The target was the 41 kDa subunit of the Arp2/3 complex from Rhabditida.

Its sequence was: MVQASVSPPVPHWELGIGSIACHAWNKDRTQIAVSPSNNEIHIFEKSGDCWRSIHILTEHDLLITGIDWAPDTNRIVSCSHDKNAFVWTFDPKQGQWKPELVWIRTKSGSNLCKVVTKRK

The starting minibinder was: RRRSYRAFVDYDAASADPDEAIALLQVSPAGDANPPVTSVLAELPLDRPEQTLTVPVPDPDGRELHPVRVTIPVPADLDGRGREVEAVEADDQ

A model of the two together, with the target as the first chain:
């Protein structure tokens, strides 16, 4: 007997990167930035009916603790246990994300990523 | 002896397609300090109260993959907050 409420399969993709410490979506949800519990940021993009890694951003020295993707400027902000934060801007001429070190003038470093993301 | 599983989902509803959400799903064996984690992106239709999918999850020693059925509720409020969801081994032997 066939059940009348059988649901169609849910499209899904394994990312192949293990655990994810943090992530952020771009504005239109066509790309996701993920950090696989290390010092890298992987950008996955939807192309057709697949998700593929298209960029790996490597400027931090230690575990990345926060990522945010600013929808209005299309900039990515990342923070790490290395006590640095970077703002990443996509350069379409070179096809690359370009990092800029963010200098935070605070007397407390405990909320570095939150302070940076609040300004962007 | 049957192994327990844990699954966590993060939703994001601000997609260009109002009929779907994008979910980031992480599934692992329960009870271990550093379990192997399977990370999955799922496109969840929003026309149903829950969605079900099966993902392969490795044993803690990595020798065998087990199919794990995950039941993901489709919340009315897709504000990106993560939640734990039901995960059970699909092959009950």

All structures and binding changes described here were computed predictions, and none was measured.

The first mutant carried L41S and R48K, with the starting design as the template. On binder strand 3, Leu41 paired its backbone with target Trp13 and nestled among target Leu15, Trp25, Ile32 and Trp51, while binder Arg48 hydrogen-bonded to target Ser7 from a loop. Computed binding went down sharply. Ser41 kept the backbone pairing and hydrogen-bonded to Trp51 but missed the rest of that hydrophobic cluster, and Lys48 found no lasting partner. Vacating the cluster was the likelier cost, although this pair could not establish that.

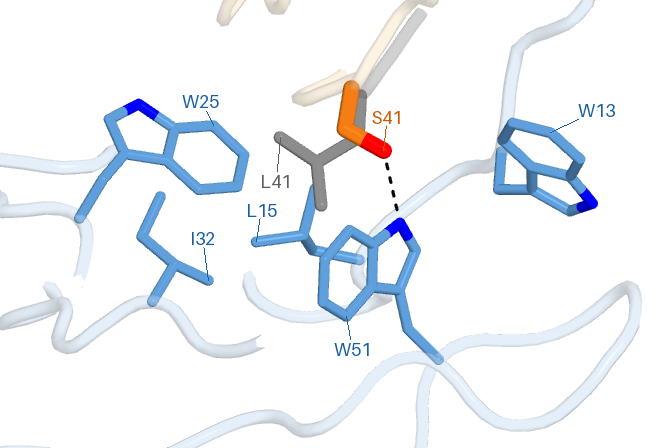
L41S beside target Trp13, Leu15, Trp25, Ile32 and Trp51, with the old side chain gray, the new one orange and target residues blue. The close-ups each come from a single predicted structure, whose polar contacts are dashed; the discussion ignores those that don't recur across predictions.

Next came L24T on binder strand 2, where leucine lay against target Ile20 and His23. This replacement was predicted to weaken binding greatly. Thr24 reached only Ile20, and binder Asp10 also lost touch with His23. Threonine was probably too short and polar to cover this patch.

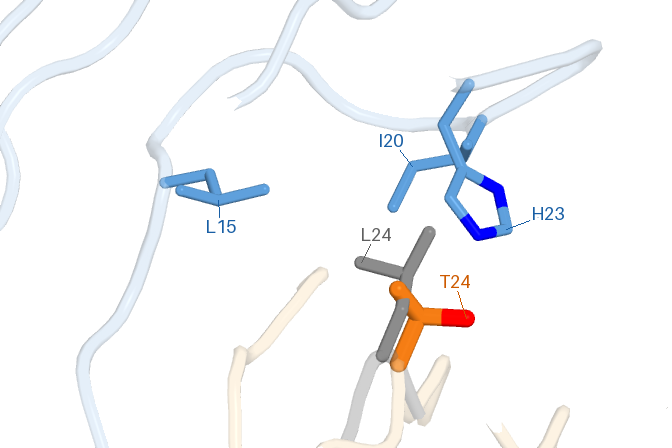
L24T near target Leu15, Ile20 and His23.

V40K and L53W were tried together. Binder Val40 rested along target His12, Trp13 and Glu14, and binder Leu53, on strand 4, met the same histidine. The mutant came out far behind in the prediction and could not be placed reliably on the target. Either a new charge or a bulky ring near His12 might have disturbed the fit.

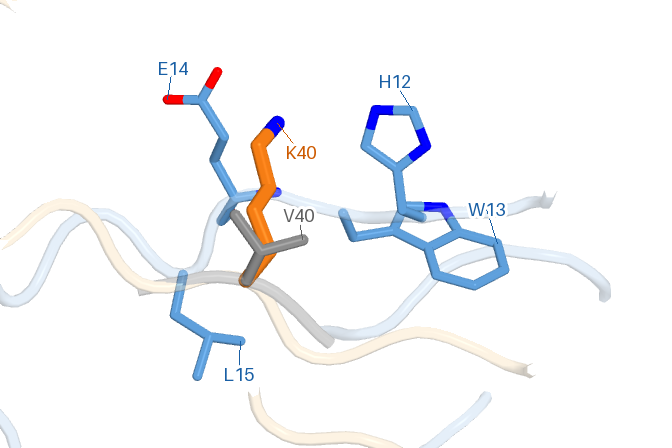
V40K laid onto the earlier design's pose, with target His12, Trp13, Glu14 and Leu15.

Further along binder strand 3 came A42V and E43Q. Ala42 grazed target Val10, Pro11 and His12. Glu43 made a backbone hydrogen bond with target Pro11, leaned on target Trp13 and formed a salt bridge with target Lys46. The pair was predicted to strengthen binding and became the template. Val42 still touched only lightly, while Gln43 gave up the salt bridge, kept the other contacts and settled against Pro11. Valine's preference for strands or glutamine's closer fit may have helped, but neither was tested alone.

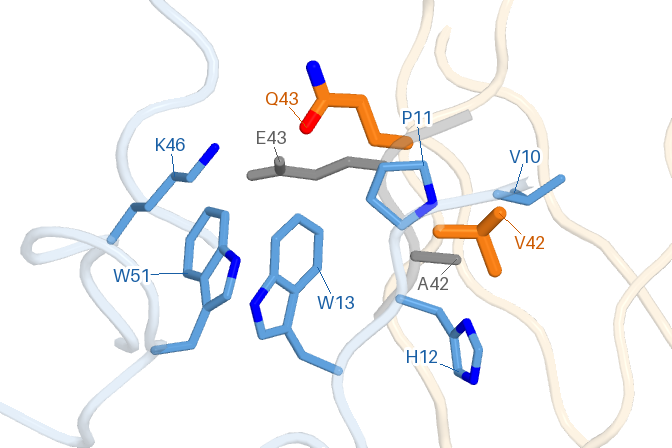
A42V and E43Q with target Val10, Pro11, His12, Trp13 and Lys46.

S15A changed a binder loop serine that only brushed target Arg29 in this template. It was predicted to be tolerated, with binding about level, and was not kept. Alanine brushed the same arginine, suggesting that the hydroxyl had contributed little.

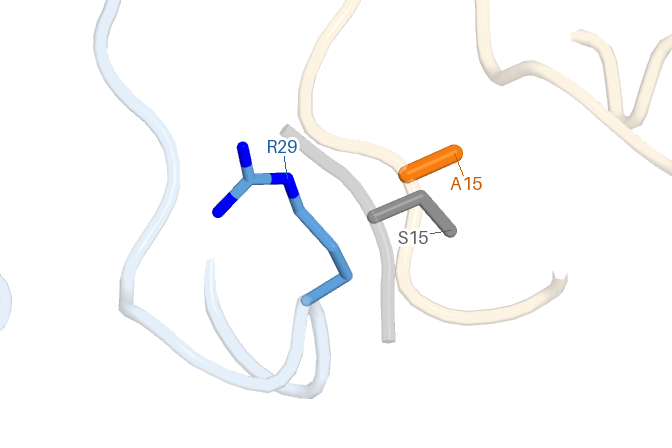
S15A next to target Arg29.

The following mutant combined the reversal Q43E with P56L. Binder Gln43 lay against target Pro11 and Trp13, and binder Pro56, on strand 4, against target Glu14. Computed binding fell steeply, and no dependable arrangement of the complex emerged. Since glutamate had been compatible with the starting interface, suspicion fell mainly on losing the proline.

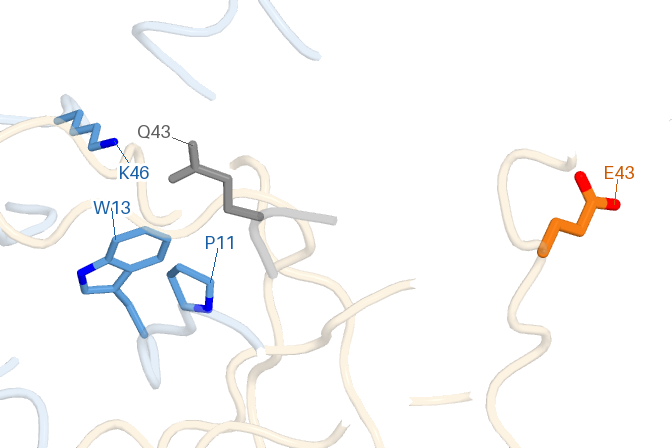
Q43E superimposed on the earlier design's pose, near target Pro11, Trp13 and Lys46.

D12E was then paired with S39D. In a binder loop, Asp12 touched target Trp25 and formed a salt bridge with target Arg29. Binder Ser39 paired backbones with target Leu15, hydrogen-bonded to the backbone of target Gly18 and touched target Ile20. These replacements were predicted to be severely damaging, and the binder's position became uncertain. A carboxylate pressed against the target backbone was a plausible cause, though the longer side chain at position 12 could have contributed.

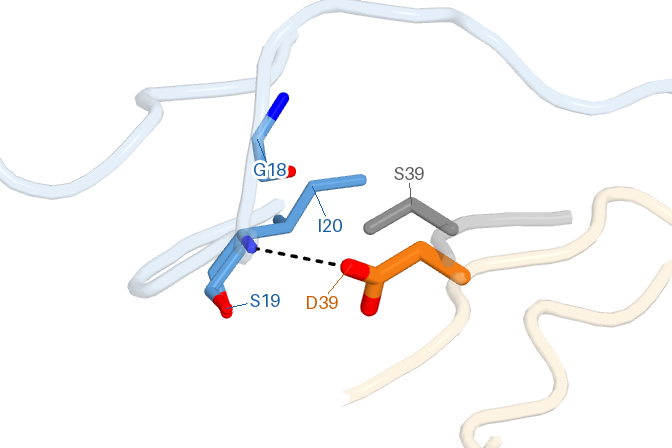
S39D beside target Gly18, Ser19 and Ile20.

P56L was also tried by itself, removing the binder proline that met target Glu14. It came out far behind the template in the prediction. Leu56 contacted target Gln3 instead, so proline's compact ring or its restraint on the backbone probably mattered. This replacement could have accounted for much of the earlier loss alongside Q43E.

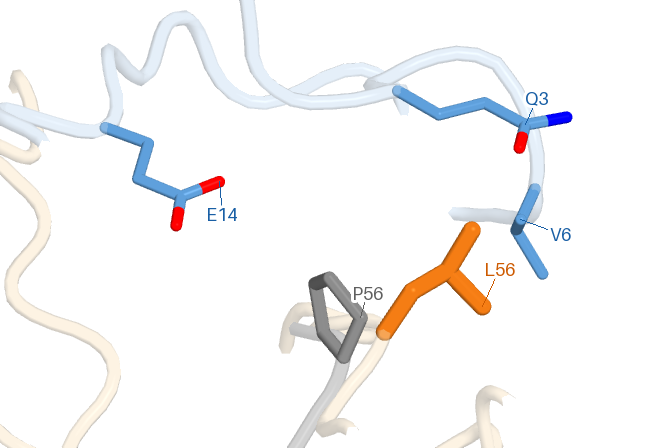
P56L with target Gln3, Val6 and Glu14.

On binder strand 2, Q26M replaced a glutamine that leaned on target Ile20 and hydrogen-bonded to its backbone. Computed binding went down a long way. Methionine only skimmed Ile20, and binder Val40 lost contact with target Trp13. Although similar in length, methionine lacked the amide that apparently anchored this part of the interface.

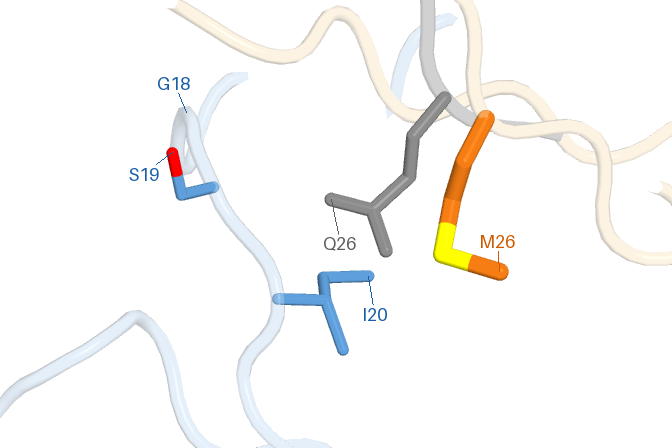
Q26M near target Gly18, Ser19 and Ile20.

V37A trimmed a binder loop residue that rested on target Gly18 and Ser19. Predicted binding was essentially unchanged, and the template stayed. Ala37 retained Ser19, while binder Val40 picked up target Glu14. The extra bulk of valine seemed dispensable here.

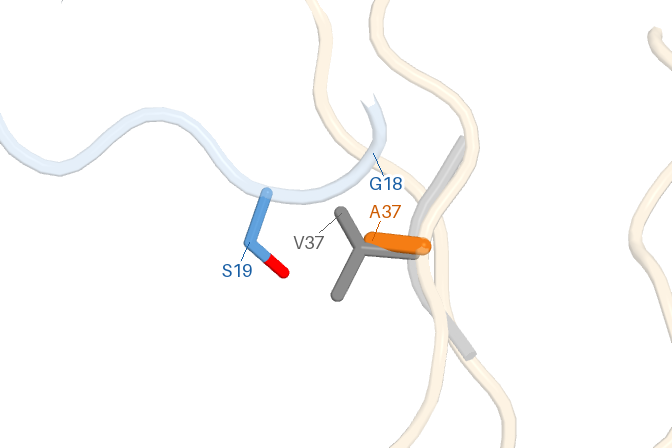
V37A alongside target Gly18 and Ser19.

With S39L, the change fell solely on the binder serine that hydrogen-bonded to target Leu15 and Gly18 and touched target Ile20. It was predicted to weaken binding drastically, leaving no trustworthy placement to inspect. Leucine offered no hydroxyl and probably crowded the target loop. Together with the aspartate mutant, this suggested a need for something small and neutral.

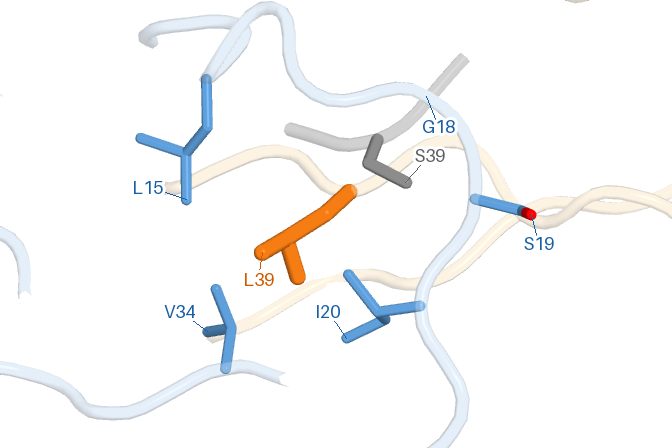
S39L among target Leu15, Gly18, Ser19, Ile20 and Val34.

Both D12T and R48F altered binder loops. Asp12 held its salt bridge to target Arg29 beside target Trp25, whereas Arg48 had no persistent contact in this template. The prediction put the mutant far behind. Thr12 only grazed those target residues, Phe48 found no partner, and binder Gln26 no longer leaned on target Ile20. Losing the negative charge opposite Arg29 was the simplest explanation, although it was not isolated.

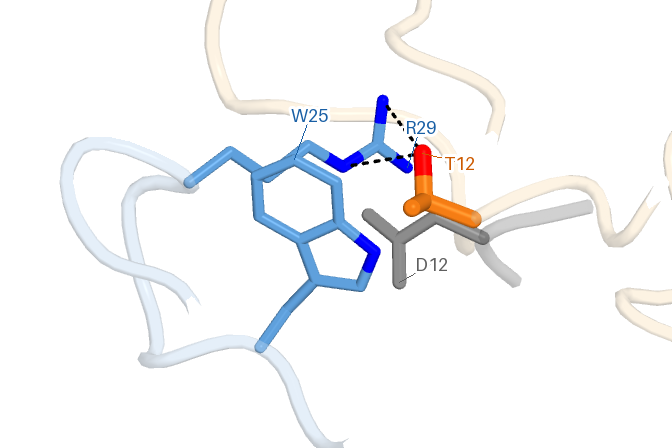
D12T facing target Trp25 and Arg29.

I22L changed the branching of a binder strand 2 residue that contacted target Trp25, Arg29 and Trp51. Computed binding went up, and this mutant became the template, carrying A42V and E43Q with it. Leu22 stayed against Trp25 and Arg29 but lost Trp51, and binder Val40 lost target Trp13. The contacts did not explain the gain; perhaps leucine sat with less strain.

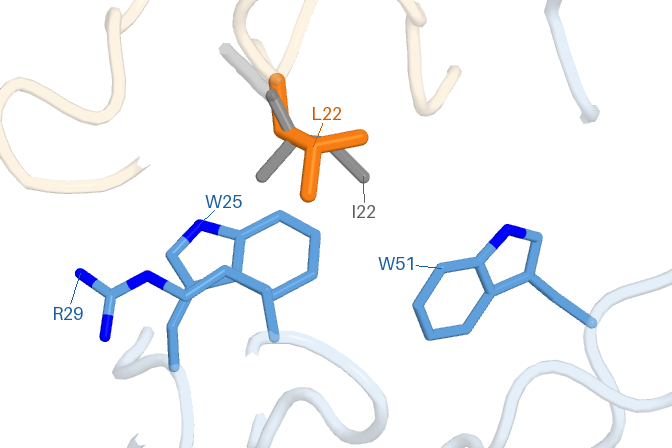
I22L with target Trp25, Arg29 and Trp51.

R48K then returned on its own, at a binder arginine that now made glancing contact with target Ser7. Computed binding held about steady, and the replacement was not carried forward. Lys48 had no stable contact with the target. Its mildness pointed to L41S as the source of the first mutant's predicted loss.

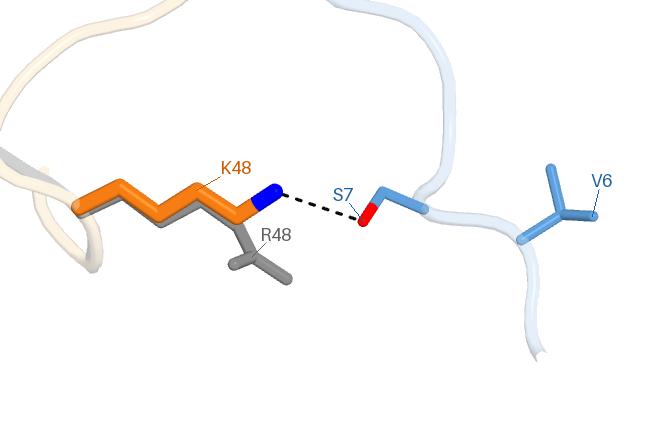
R48K near target Val6 and Ser7.

Another mutant joined V42H to L53D. Binder Val42 lightly touched target Val10, Pro11 and His12, and binder Leu53 lay against that histidine. The combination was predicted to be highly damaging, and the complex was left poorly defined. Both mutants that altered Leu53 had fared badly, hinting that a medium-sized hydrophobic residue suited it, but each had included another replacement.

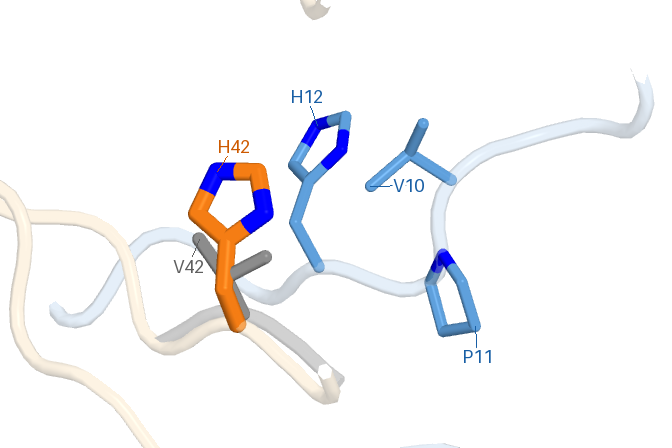
V42H beside target Val10, Pro11 and His12.

L24N and V37T changed the binder leucine over target Ile20 and His23 and the binder valine over target Gly18 and Ser19. Computed binding dropped heavily, with no reliable docking. Because position 37 had accepted alanine and position 24 had fared poorly with threonine, another short polar residue at 24 was the likelier cause.

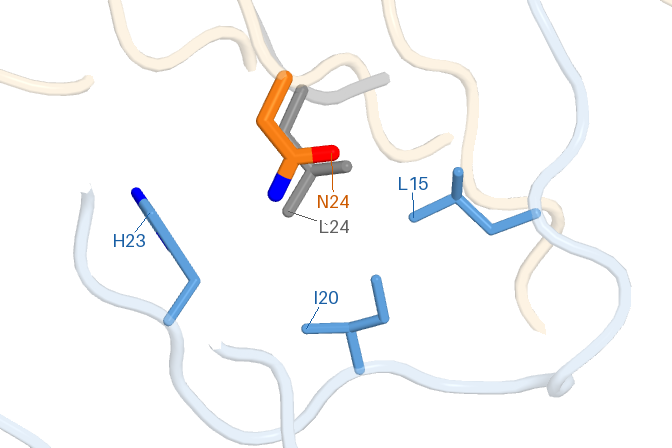
L24N with target Leu15, Ile20 and His23.

S39T added a methyl group to the binder serine that engaged target Leu15, Gly18 and Ile20. This mutant came out about even in the prediction, so the template kept serine. Thr39 preserved the hydrogen bonds and the Ile20 contact. Elsewhere, binder Val40 regained target Trp13 and binder Gln26 stopped leaning on Ile20. A small side chain bearing a hydroxyl appeared to be what this spot needed.

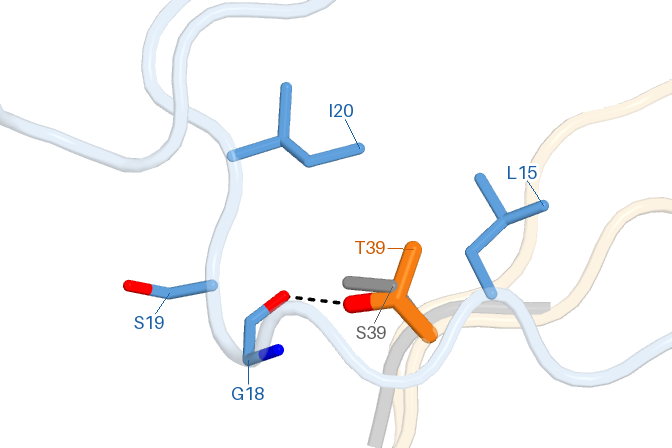
S39T beside target Leu15, Gly18, Ser19 and Ile20.

A14V was combined with L41P. Binder Ala14 brushed target Arg29 from a loop, while binder Leu41 paired with the backbone of target Trp13 and filled the hydrophobic cluster. The pair was predicted to weaken binding greatly. Val14 made no lasting contact, and Pro41 still reached the cluster but lost the backbone hydrogen bond. The binder shifted, and its Gln43 came away from target Pro11 and Trp13. Having no backbone NH to donate, proline probably disrupted the strand pairing.

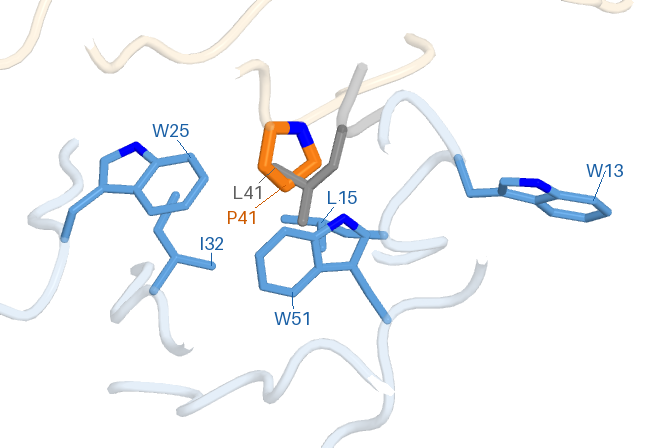
L41P among target Trp13, Leu15, Trp25, Ile32 and Trp51.

The best design overall carried I22L, A42V and E43Q. It came out far ahead of the start in the prediction, with a confidently modelled interface.

Its sequence was: RRRSYRAFVDYDAASADPDEALALLQVSPAGDANPPVTSVLVQLPLDRPEQTLTVPVPDPDGRELHPVRVTIPVPADLDGRGREVEAVEADDQ

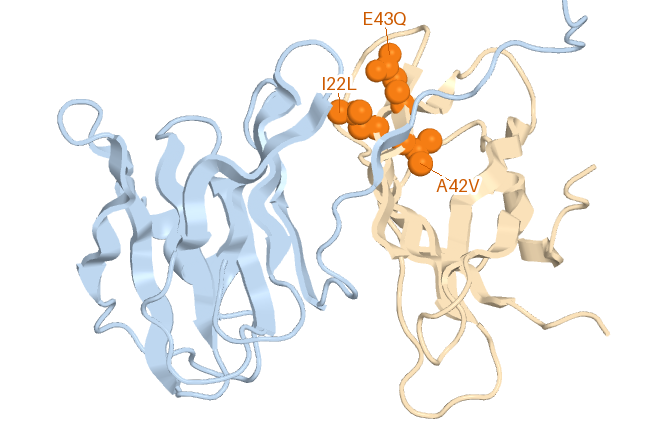
The whole final complex, with the target pale blue, the binder pale orange and the side chains that differ from the start as orange spheres.

What the predictions favored was a binder strand running along target Pro11 to Leu15, held by backbone hydrogen bonds from binder positions 39, 41 and 43. Leucine at 41 served both that pairing and the cluster of target Leu15, Trp25, Ile32 and Trp51. Serine or threonine suited position 39, next to the target backbone at Gly18, and valine at 42 with glutamine at 43 was favored as a pair.

Around that strand, the predictions preferred binder Leu22 against target Trp25, binder Leu24 over target Ile20 and His23, the amide of binder Gln26 at the Ile20 backbone, and binder Pro56 beside target Glu14. Keeping binder Asp12 opposite target Arg29, and binder Val40 and Leu53 around target His12, also looked prudent, though that evidence came only from paired replacements. Binder loop positions 15, 37 and 48 accepted modest changes without gain. The changes to avoid were proline in the paired strand, short polar residues at the hydrophobic anchors, bulk or charge at position 39, and side chains that gave up a hydrogen bond to the target backbone.